# Substitutions in a minibinder directed at RecX

The target was regulatory protein RecX from a termite gut metagenome.

Target sequence: MNGKYALFYALLHNLRGYEKEAAVQDFTDGRTTHLSDLSAKEYRDICNYLQGIVNMDAGRRKAGSRVLNLLTEMGFKTTKKEDWALIDRFLLDKRIAGKKYRELSTSELRELAVKLCSMRDKGYHAKEMINSHEQYR

Starting binder sequence: MFEEKEKQGKKKMKELLEEYKKDGDAEKFYQKLFALQRKFEDLAEAYVAEHPEAAEEAEDFRMRLFNVAVELAKEADELAEQ

This is the structural model for those sequences.
Amino acid sequence: MNGKYALFYALLHNLRGYEKEAAVQDFTDGRTTHLSDLSAKEYRDICNYLQGIVNMDAGRRKAGSRVLNLLTEMGFKTTKKEDWALIDRFLLDKRIAGKKYRELSTSELRELAVKLCSMRDKGYHAKEMINSHEQYR
Amino acid sequence: MFEEKEKQGKKKMKELLEEYKKDGDAEKFYQKLFALQRKFEDLAEAYVAEHPEAAEEAEDFRMRLFNVAVELAKEADELAEQ
């Protein structure tokens, strides 16, 4: 192996759980699992394909991180499973998101961030947003 | 917090490419590059675990270091074709 494939492996590193052989096999419709069997054009194309997936993943991760930051600023704890049960109950309200955090698309996360910014600016806090019968610890 | 770590990461990654230019050992370059990326990713994850409000900043940091690694890997590919 030489530096000829460094870009492919750098991109694949960001896509956890996606194996080299699977990526090559998927891209070639089963023809091969070996990078050395790719033409120069095919190599450029698979790298462009992986870059596209990385870009979509990064967009979602950033949108989600923005929501997480806003939830934290509003007083939600986010480090335990129990914390996320409370967050998801808050998000399930149709006036907020109507879905659990993991169910939100990138565009829905962006919309949620706008809404949370507005609520934060109006002084809303996690305790006030969680039903009085559901104590926040 | 992340500005200094980003500066360190970029410097170390560039040093890995310079080592590759000298010894031609692509596998060592990949191995060290990915280990370095994992180190800074783990550092960012640990920081966010204690400071959840920094989640967006940590993700930006992670992506900026990833982009540097991608550019250096692209340069390594170009060198191999010469």
């Amino acid at each position: 192996m030489n530096g000829k494939y460094a870009l492919f492996y750098a991109l694949l590193h960001n896509l956890r759980g996606y194996e080299k052989e699977a990526a090559v096999q998927d891209f070639t419709d089963g023809r091969t699992t070996h990078l050395s069997d790719l033409s120069a054009k095919e190599y450029r194309d698979i790298c462009n394909y992986l870059q596209g997936i990385v870009n979509m993943d990064a967009g979602r991760r950033k949108a989600g991180s923005r929501v997480l930051n806003l939830l934290t600023e509003m007083g939600f704890k986010t480090t335990k499973k129990e914390d996320w049960a409370l967050i998801d109950r808050f998000l399930l309200d149709k006036r907020i998101a109507g879905k659990k955090y993991r169910e939100l698309s990138t565009s829905e996360l962006r919309e949620l961030a706008v809404k949370l910014c507005s609520m934060r600016d109006k002084g809303y806090h996690a305790k006030e947003m969680i039903n009085s019968h559901e104590q926040y610890r | 917090m992340f500005e200094e770590k980003e500066k360190q990461g970029k410097k170390k990654m560039k040093e890995l490419l310079e080592e590759y230019k000298k010894d031609g050992d692509a596998e060592k370059f990949y191995q060290k590059l990915f280990a370095l990326q994992r180190k800074f990713e783990d550092l960012a994850e640990a920081y966010v675990a204690e400071h959840p409000e920094a989640a967006e900043e940590a993700e930006d940091f992670r992506m900026r270091l990833f982009n540097v690694a991608v550019e250096l890997a692209k340069e390594a590919d170009e060198l191999a074709e010469q």

All structures and binding outcomes described here were computed, and none was measured experimentally.

1. With p.Glu53Lys introduced, the predicted verdict for binding was no appreciable change, and the starting design remained the parent sequence, the best so far. Glu53, in a binder loop, had only grazed target Asn69 and Thr72. Lysine rested against target Glu73, but this oppositely charged neighbor brought no evident advantage.

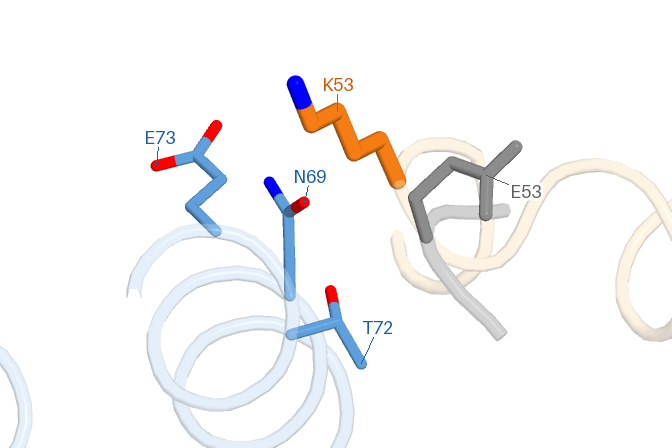
The p.Glu53Lys site, with the old side chain gray, the new one orange, and target Asn69, Thr72 and Glu73 blue. These views use one predicted model apiece and draw its polar contacts as dashes; the description keeps to bonds found in a majority of the models.

2. In silico, the p.Glu59Asp variant's affinity was on par with that of the parent sequence, which was retained. In binder helix 3, Glu59 had packed against target Arg61 and formed a salt bridge with it. The shorter aspartate kept only the bridge, suggesting that charge mattered more here than reach.

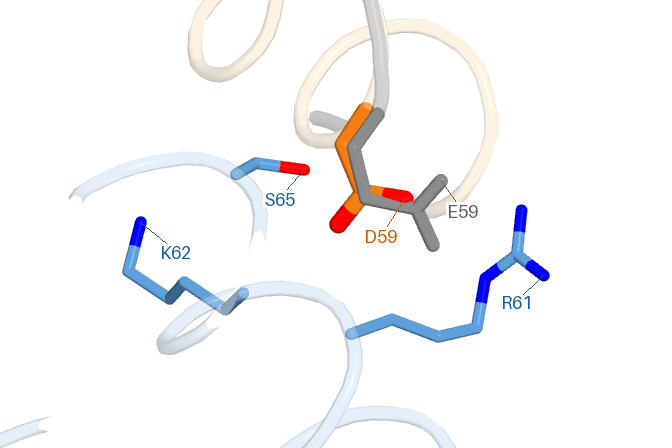
The p.Glu59Asp substitution beside target Arg61, Lys62 and Ser65.

3. In this binder, p.Pro52Asn left predicted binding essentially unaltered and was not adopted. The loop proline had leaned on target Thr72, whereas asparagine hydrogen-bonded to target Thr78, apparently an even exchange.

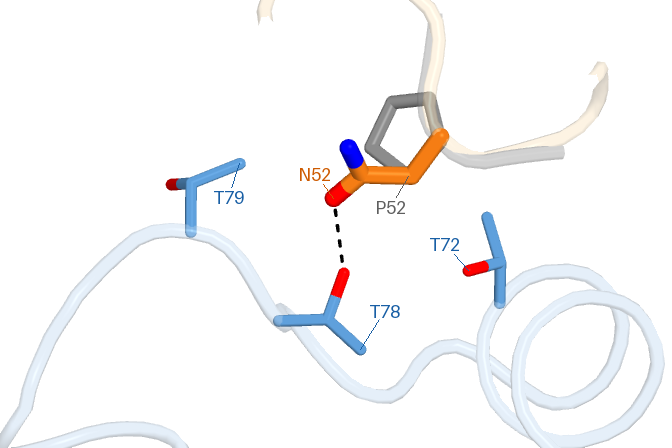
The p.Pro52Asn substitution near target Thr72, Thr78 and Thr79.

4. Computationally, the binder carrying p.Tyr30Val bound favorably compared with the parent sequence and replaced it. From helix 2, Tyr30 had contacted target Met1, Tyr5, Ala6 and Tyr9 and hydrogen-bonded to the backbone of Tyr5 and Ala6. Valine touched only Ala6, and binder Pro52 lost contact with target Thr72. These losses did not explain the gain, although a smaller aliphatic group may have fitted the target's N-terminus more easily than a large ring.

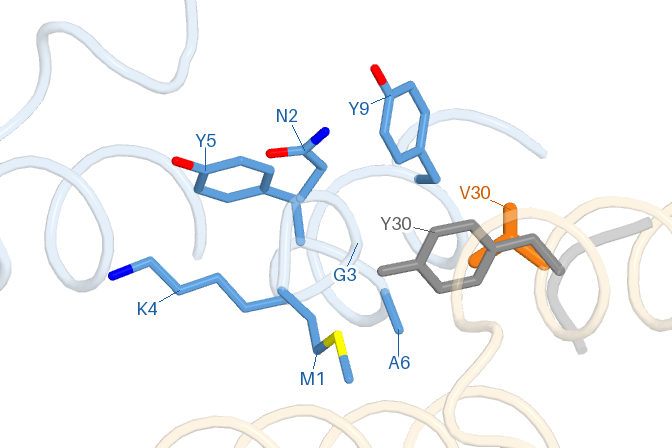
The p.Tyr30Val substitution with target Met1, Tyr5, Ala6 and Tyr9.

5. The substitution p.Ala73Gly yielded a binder expected to grip the target less firmly than the parent sequence, and it was discarded. Ala73 in helix 3 had rested on target Ala6; the variant could not be placed reliably. Glycine removes a methyl group and tends to destabilize helices, and either effect could have contributed.

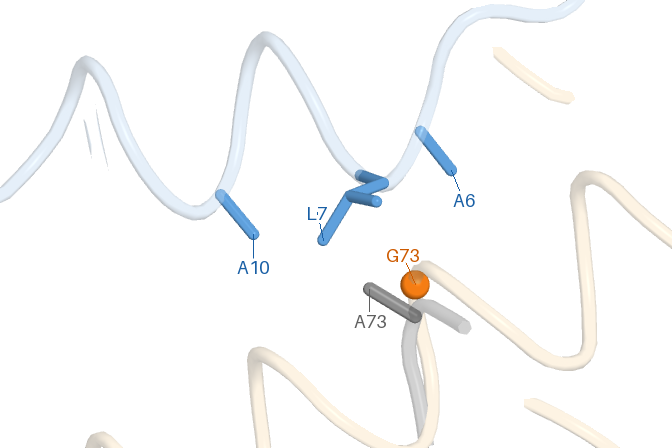
The p.Ala73Gly substitution opposite target Ala6, Leu7 and Ala10.

6. Carrying p.Ala80Asp, the binder was predicted to bind like the parent sequence, which stayed in place. Near the end of helix 3, alanine had packed against target Lys4, while aspartate merely brushed Gly3 and Lys4 without forming a salt bridge. In the binder loop, Pro52 regained target Thr72, and Glu53 traded that residue for a backbone hydrogen bond with target Asn69.

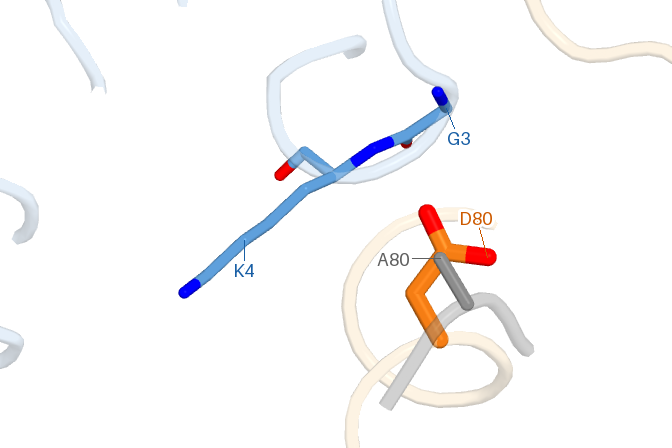
The p.Ala80Asp substitution beside target Gly3 and Lys4.

7. When p.Glu56Asn and p.Phe66Gln were introduced together, the computed verdict was impairment, and neither was kept. In helix 3, Glu56 had lain against target Ser65 and Arg66, and Phe66 against target Leu11, Asn14 and Val54. No dependable model of the new complex emerged. Removing an acid near arginine or placing an amide against a partly nonpolar patch might have been costly, but the effects could not be separated.

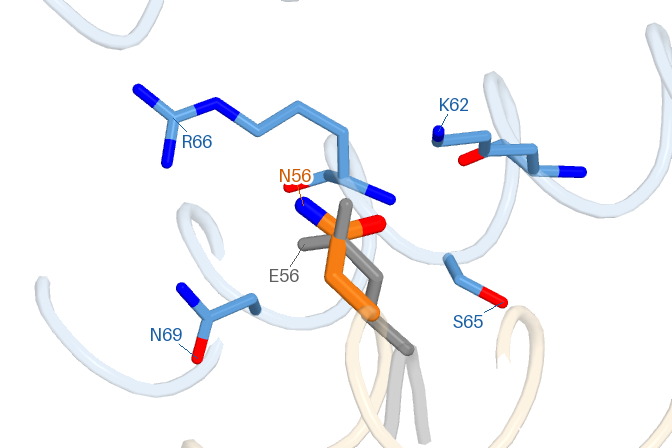
The p.Glu56Asn substitution among target Lys62, Ser65, Arg66 and Asn69.

8. The modeled affinity of the p.Glu81Asp variant was level with that of the parent sequence, so glutamate remained. Glu81, at the end of helix 3, had no persistent target partner, and aspartate only skimmed target Lys4. Binder Glu56 gained contact with target Lys62, without discernible benefit.

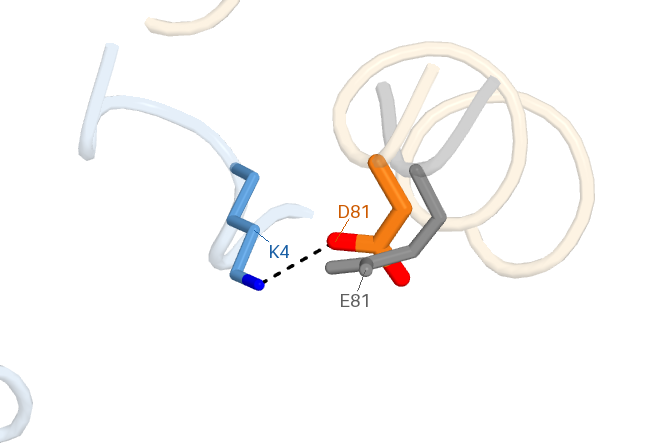
The p.Glu81Asp substitution near target Lys4.

9. In this binder, p.Arg62Asp sharply reduced predicted binding and was rejected. Arg62 in helix 3 had hydrogen-bonded to target Asn14 and packed against target Arg61 despite their shared positive charge. Charge alone would therefore have favored aspartate. The variant's placement was uncertain, but arginine's reach, packing and greater helix propensity plausibly outweighed the repulsion.

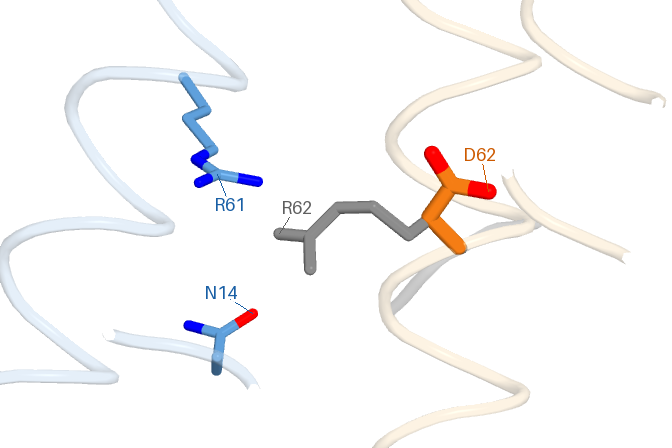
The p.Arg62Asp variant laid onto the earlier design's pose, with target Asn14 and Arg61.

10. Computationally, the binder carrying p.Gln37Thr and p.Glu56Trp bound unfavorably compared with the parent sequence, and both were dropped. Gln37 in helix 2 had touched target His13, and Glu56 in helix 3 had touched target Ser65 and Arg66. The new contacts could not be assigned with confidence. Threonine's shorter reach or tryptophan's uncharged bulk could have been responsible, but neither was tested alone.

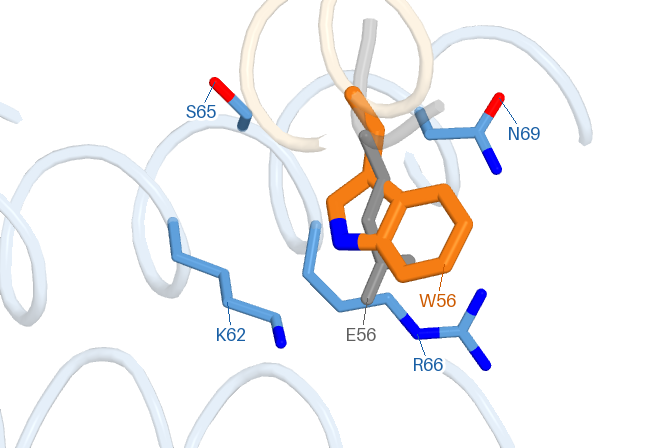
The p.Glu56Trp substitution with target Lys62, Ser65, Arg66 and Asn69.

11. The substitution p.Glu59Tyr yielded a binder predicted to hold the target less firmly than the parent sequence, and it was set aside. Glu59 had packed against target Arg61, whereas the variant found no well-defined position. Since aspartate had been tolerated, an uncharged ring probably suited these basic surroundings less well than an acid.

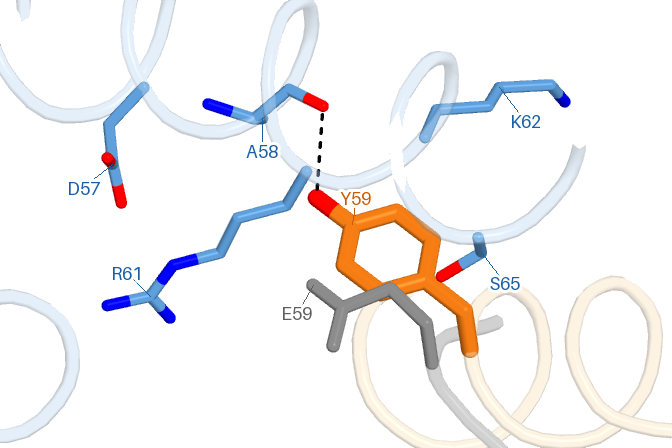
The p.Glu59Tyr substitution near target Ala58, Arg61 and Lys62.

12. Carrying p.Phe66Val, the binder was predicted to bind far better and became the parent sequence. Valine in helix 3 retained phenylalanine's contact with target Asn14 but relinquished Leu11 and Val54. Elsewhere, binder Phe34 gained target Ala10, and binder Gln37 exchanged packing on target His13 for a hydrogen bond to Asn14. Binder Pro52 replaced Glu53 against target Thr72, and binder Glu41 lost its salt bridge to target Arg16. Removing the ring may have let the helices settle more comfortably onto the target.

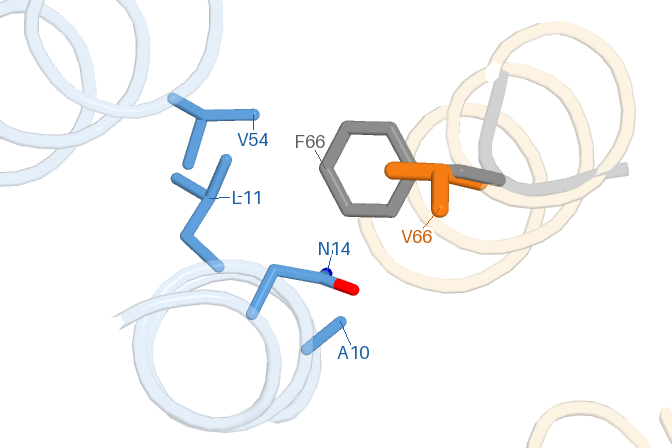
The p.Phe66Val substitution facing target Ala10, Leu11, Asn14 and Val54.

13. With p.Met63Asp and p.Ala73Gly introduced into helix 3, the predicted verdict was weaker binding, and the parent sequence stood. Methionine had packed against target Ala58 and alanine against target Ala6. Aspartate scarcely reached Ala58, glycine only grazed Ala6 and Leu7, and binder Glu56 and Glu59 lost their packing against target Lys62. Glycine alone had been unfavorable earlier, so any cost of the aspartate remained unresolved.

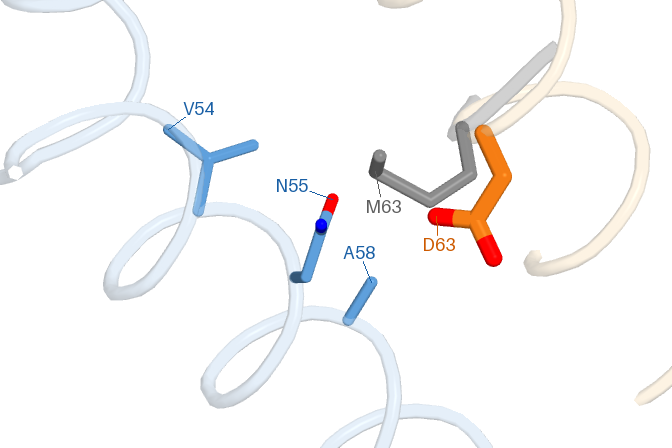
The p.Met63Asp substitution near target Val54, Asn55 and Ala58.

14. In silico, the p.Lys12Leu variant's affinity roughly matched that of the parent sequence, and it was not carried forward. Neither side chain at this helix 1 position made lasting contact with the target, consistent with a site outside the interface.

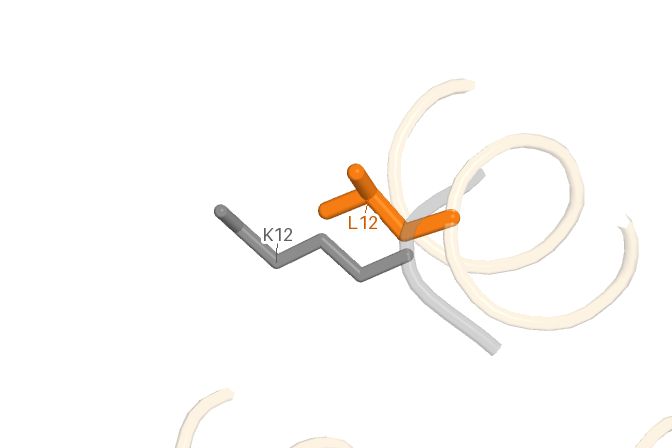
The p.Lys12Leu substitution, with no target residue close enough to be drawn.

15. In this binder, p.Glu59Lys greatly reduced computed binding and was not retained. Glutamate had packed against target Arg61 and Lys62 and formed a salt bridge with Arg61. Although the variant had no trustworthy bound arrangement, the series suggested an electrostatic cause: another acid was tolerated, neutral tyrosine was worse, and positive lysine was far worse.

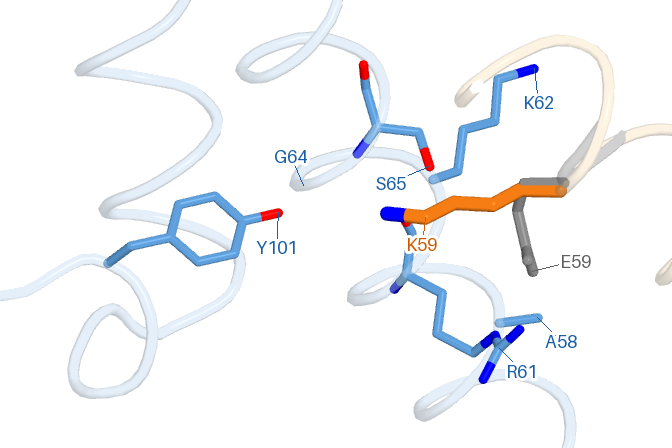
The p.Glu59Lys variant laid onto the earlier design's pose, with target Arg61, Lys62 and Ser65.

16. Computationally, the binder carrying p.Asp77Glu bound more favorably than the parent sequence and succeeded it. Asp77 in helix 3 had packed against target Tyr5, Ala6, Leu7 and Tyr43, hydrogen-bonding to Tyr43 and to the backbone of the others. Glutamate kept the packing and bonds at Leu7 and Tyr43, gave up Tyr5 and Ala6, and reached target Lys4. Binder Ala26 and Val30 lost target Gly3 and Ala6, respectively. Carboxylates suit the exposed backbone amides at the start of a helix, and the longer side chain perhaps reached this site with less strain.

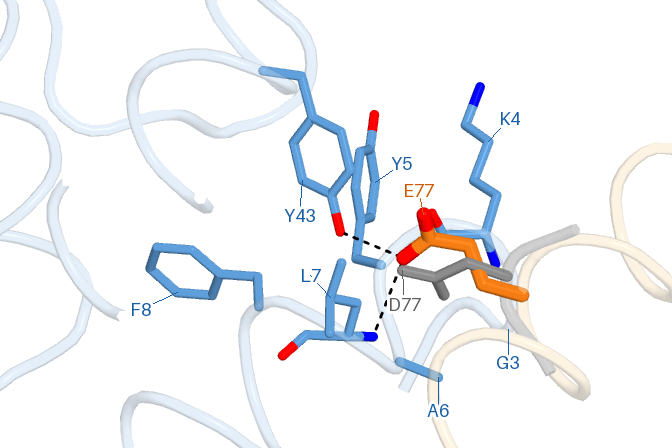
The p.Asp77Glu substitution with target Lys4, Tyr5, Ala6, Leu7 and Tyr43.

17. The substitution p.Gln37Leu yielded a binder expected to grip the target far less firmly than the parent sequence, so glutamine stayed. Its amide had hydrogen-bonded from helix 2 to target Asn14. Leucine's side chain cannot make that bond, a likely reason for the decline, though the variant's contacts could not be established.

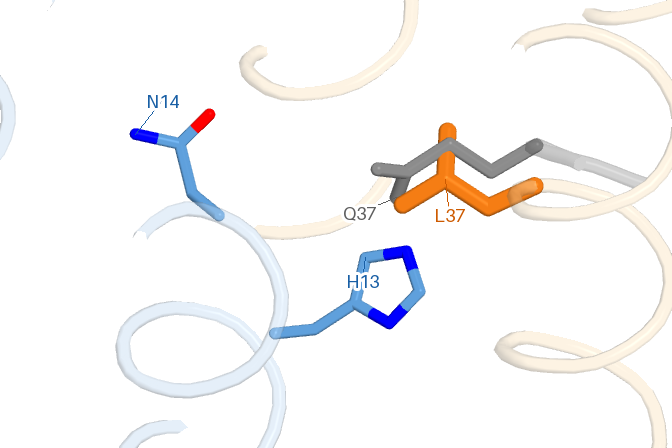
The p.Gln37Leu substitution beside target His13 and Asn14.

18. Carrying p.Val30Leu and p.Val70Leu, the binder was predicted to bind better than the parent sequence, and both were kept. In helix 2, Leu30 added target Ala6 and Tyr9 to valine's contact with Met1. In helix 3, Leu70 added target Ala10 to the existing contact with Leu11. The longer aliphatic chains probably covered this nonpolar face more fully, but neither could be credited individually.

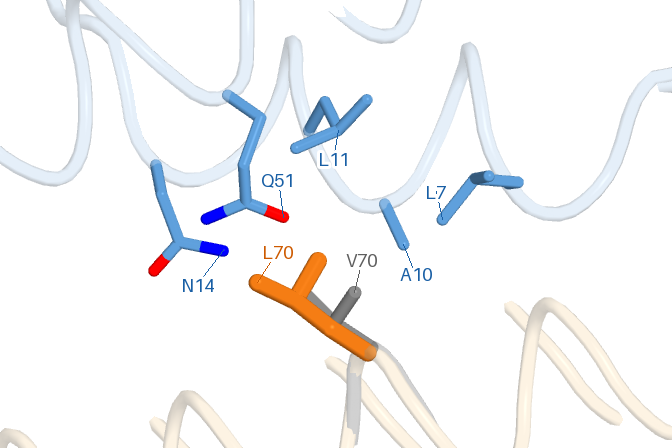
The p.Val70Leu substitution opposite target Leu7, Ala10 and Leu11.

The best design overall combined p.Tyr30Leu, p.Phe66Val, p.Val70Leu and p.Asp77Glu. It was predicted to bind far better than the starting design, and its interface was modeled with confidence.

Final binder sequence: MFEEKEKQGKKKMKELLEEYKKDGDAEKFLQKLFALQRKFEDLAEAYVAEHPEAAEEAEDFRMRLVNVALELAKEAEELAEQ

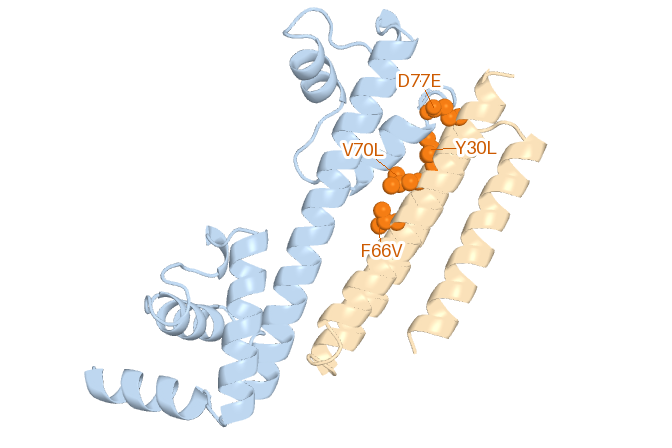
The whole final complex, with the target pale blue, the binder pale orange, and side chains that differ from the start as orange spheres.

Against the target's N-terminal region, the predictions favored aliphatic binder side chains of moderate size: leucines at 30 and 70 as a pair, valine at 66 and alanine at 73, alongside Phe34, which was never varied. They also favored well-placed polar groups, with binder Gln37 bonding to target Asn14 and binder Glu77 to target Tyr43 and the Leu7 backbone. At the basic patch around target Arg61 and Lys62, they preferred an acid at binder position 59, yet arginine over aspartate at 62.

The models argued against the original aromatic rings at binder positions 30 and 66, glycine at 73, leucine at 37, and tyrosine or lysine at 59. The substitutions tried at 12, 52, 53, 80 and 81 made little difference. Overall, predicted binding appeared to depend more on the fit of each side chain than on how much of the target it touched.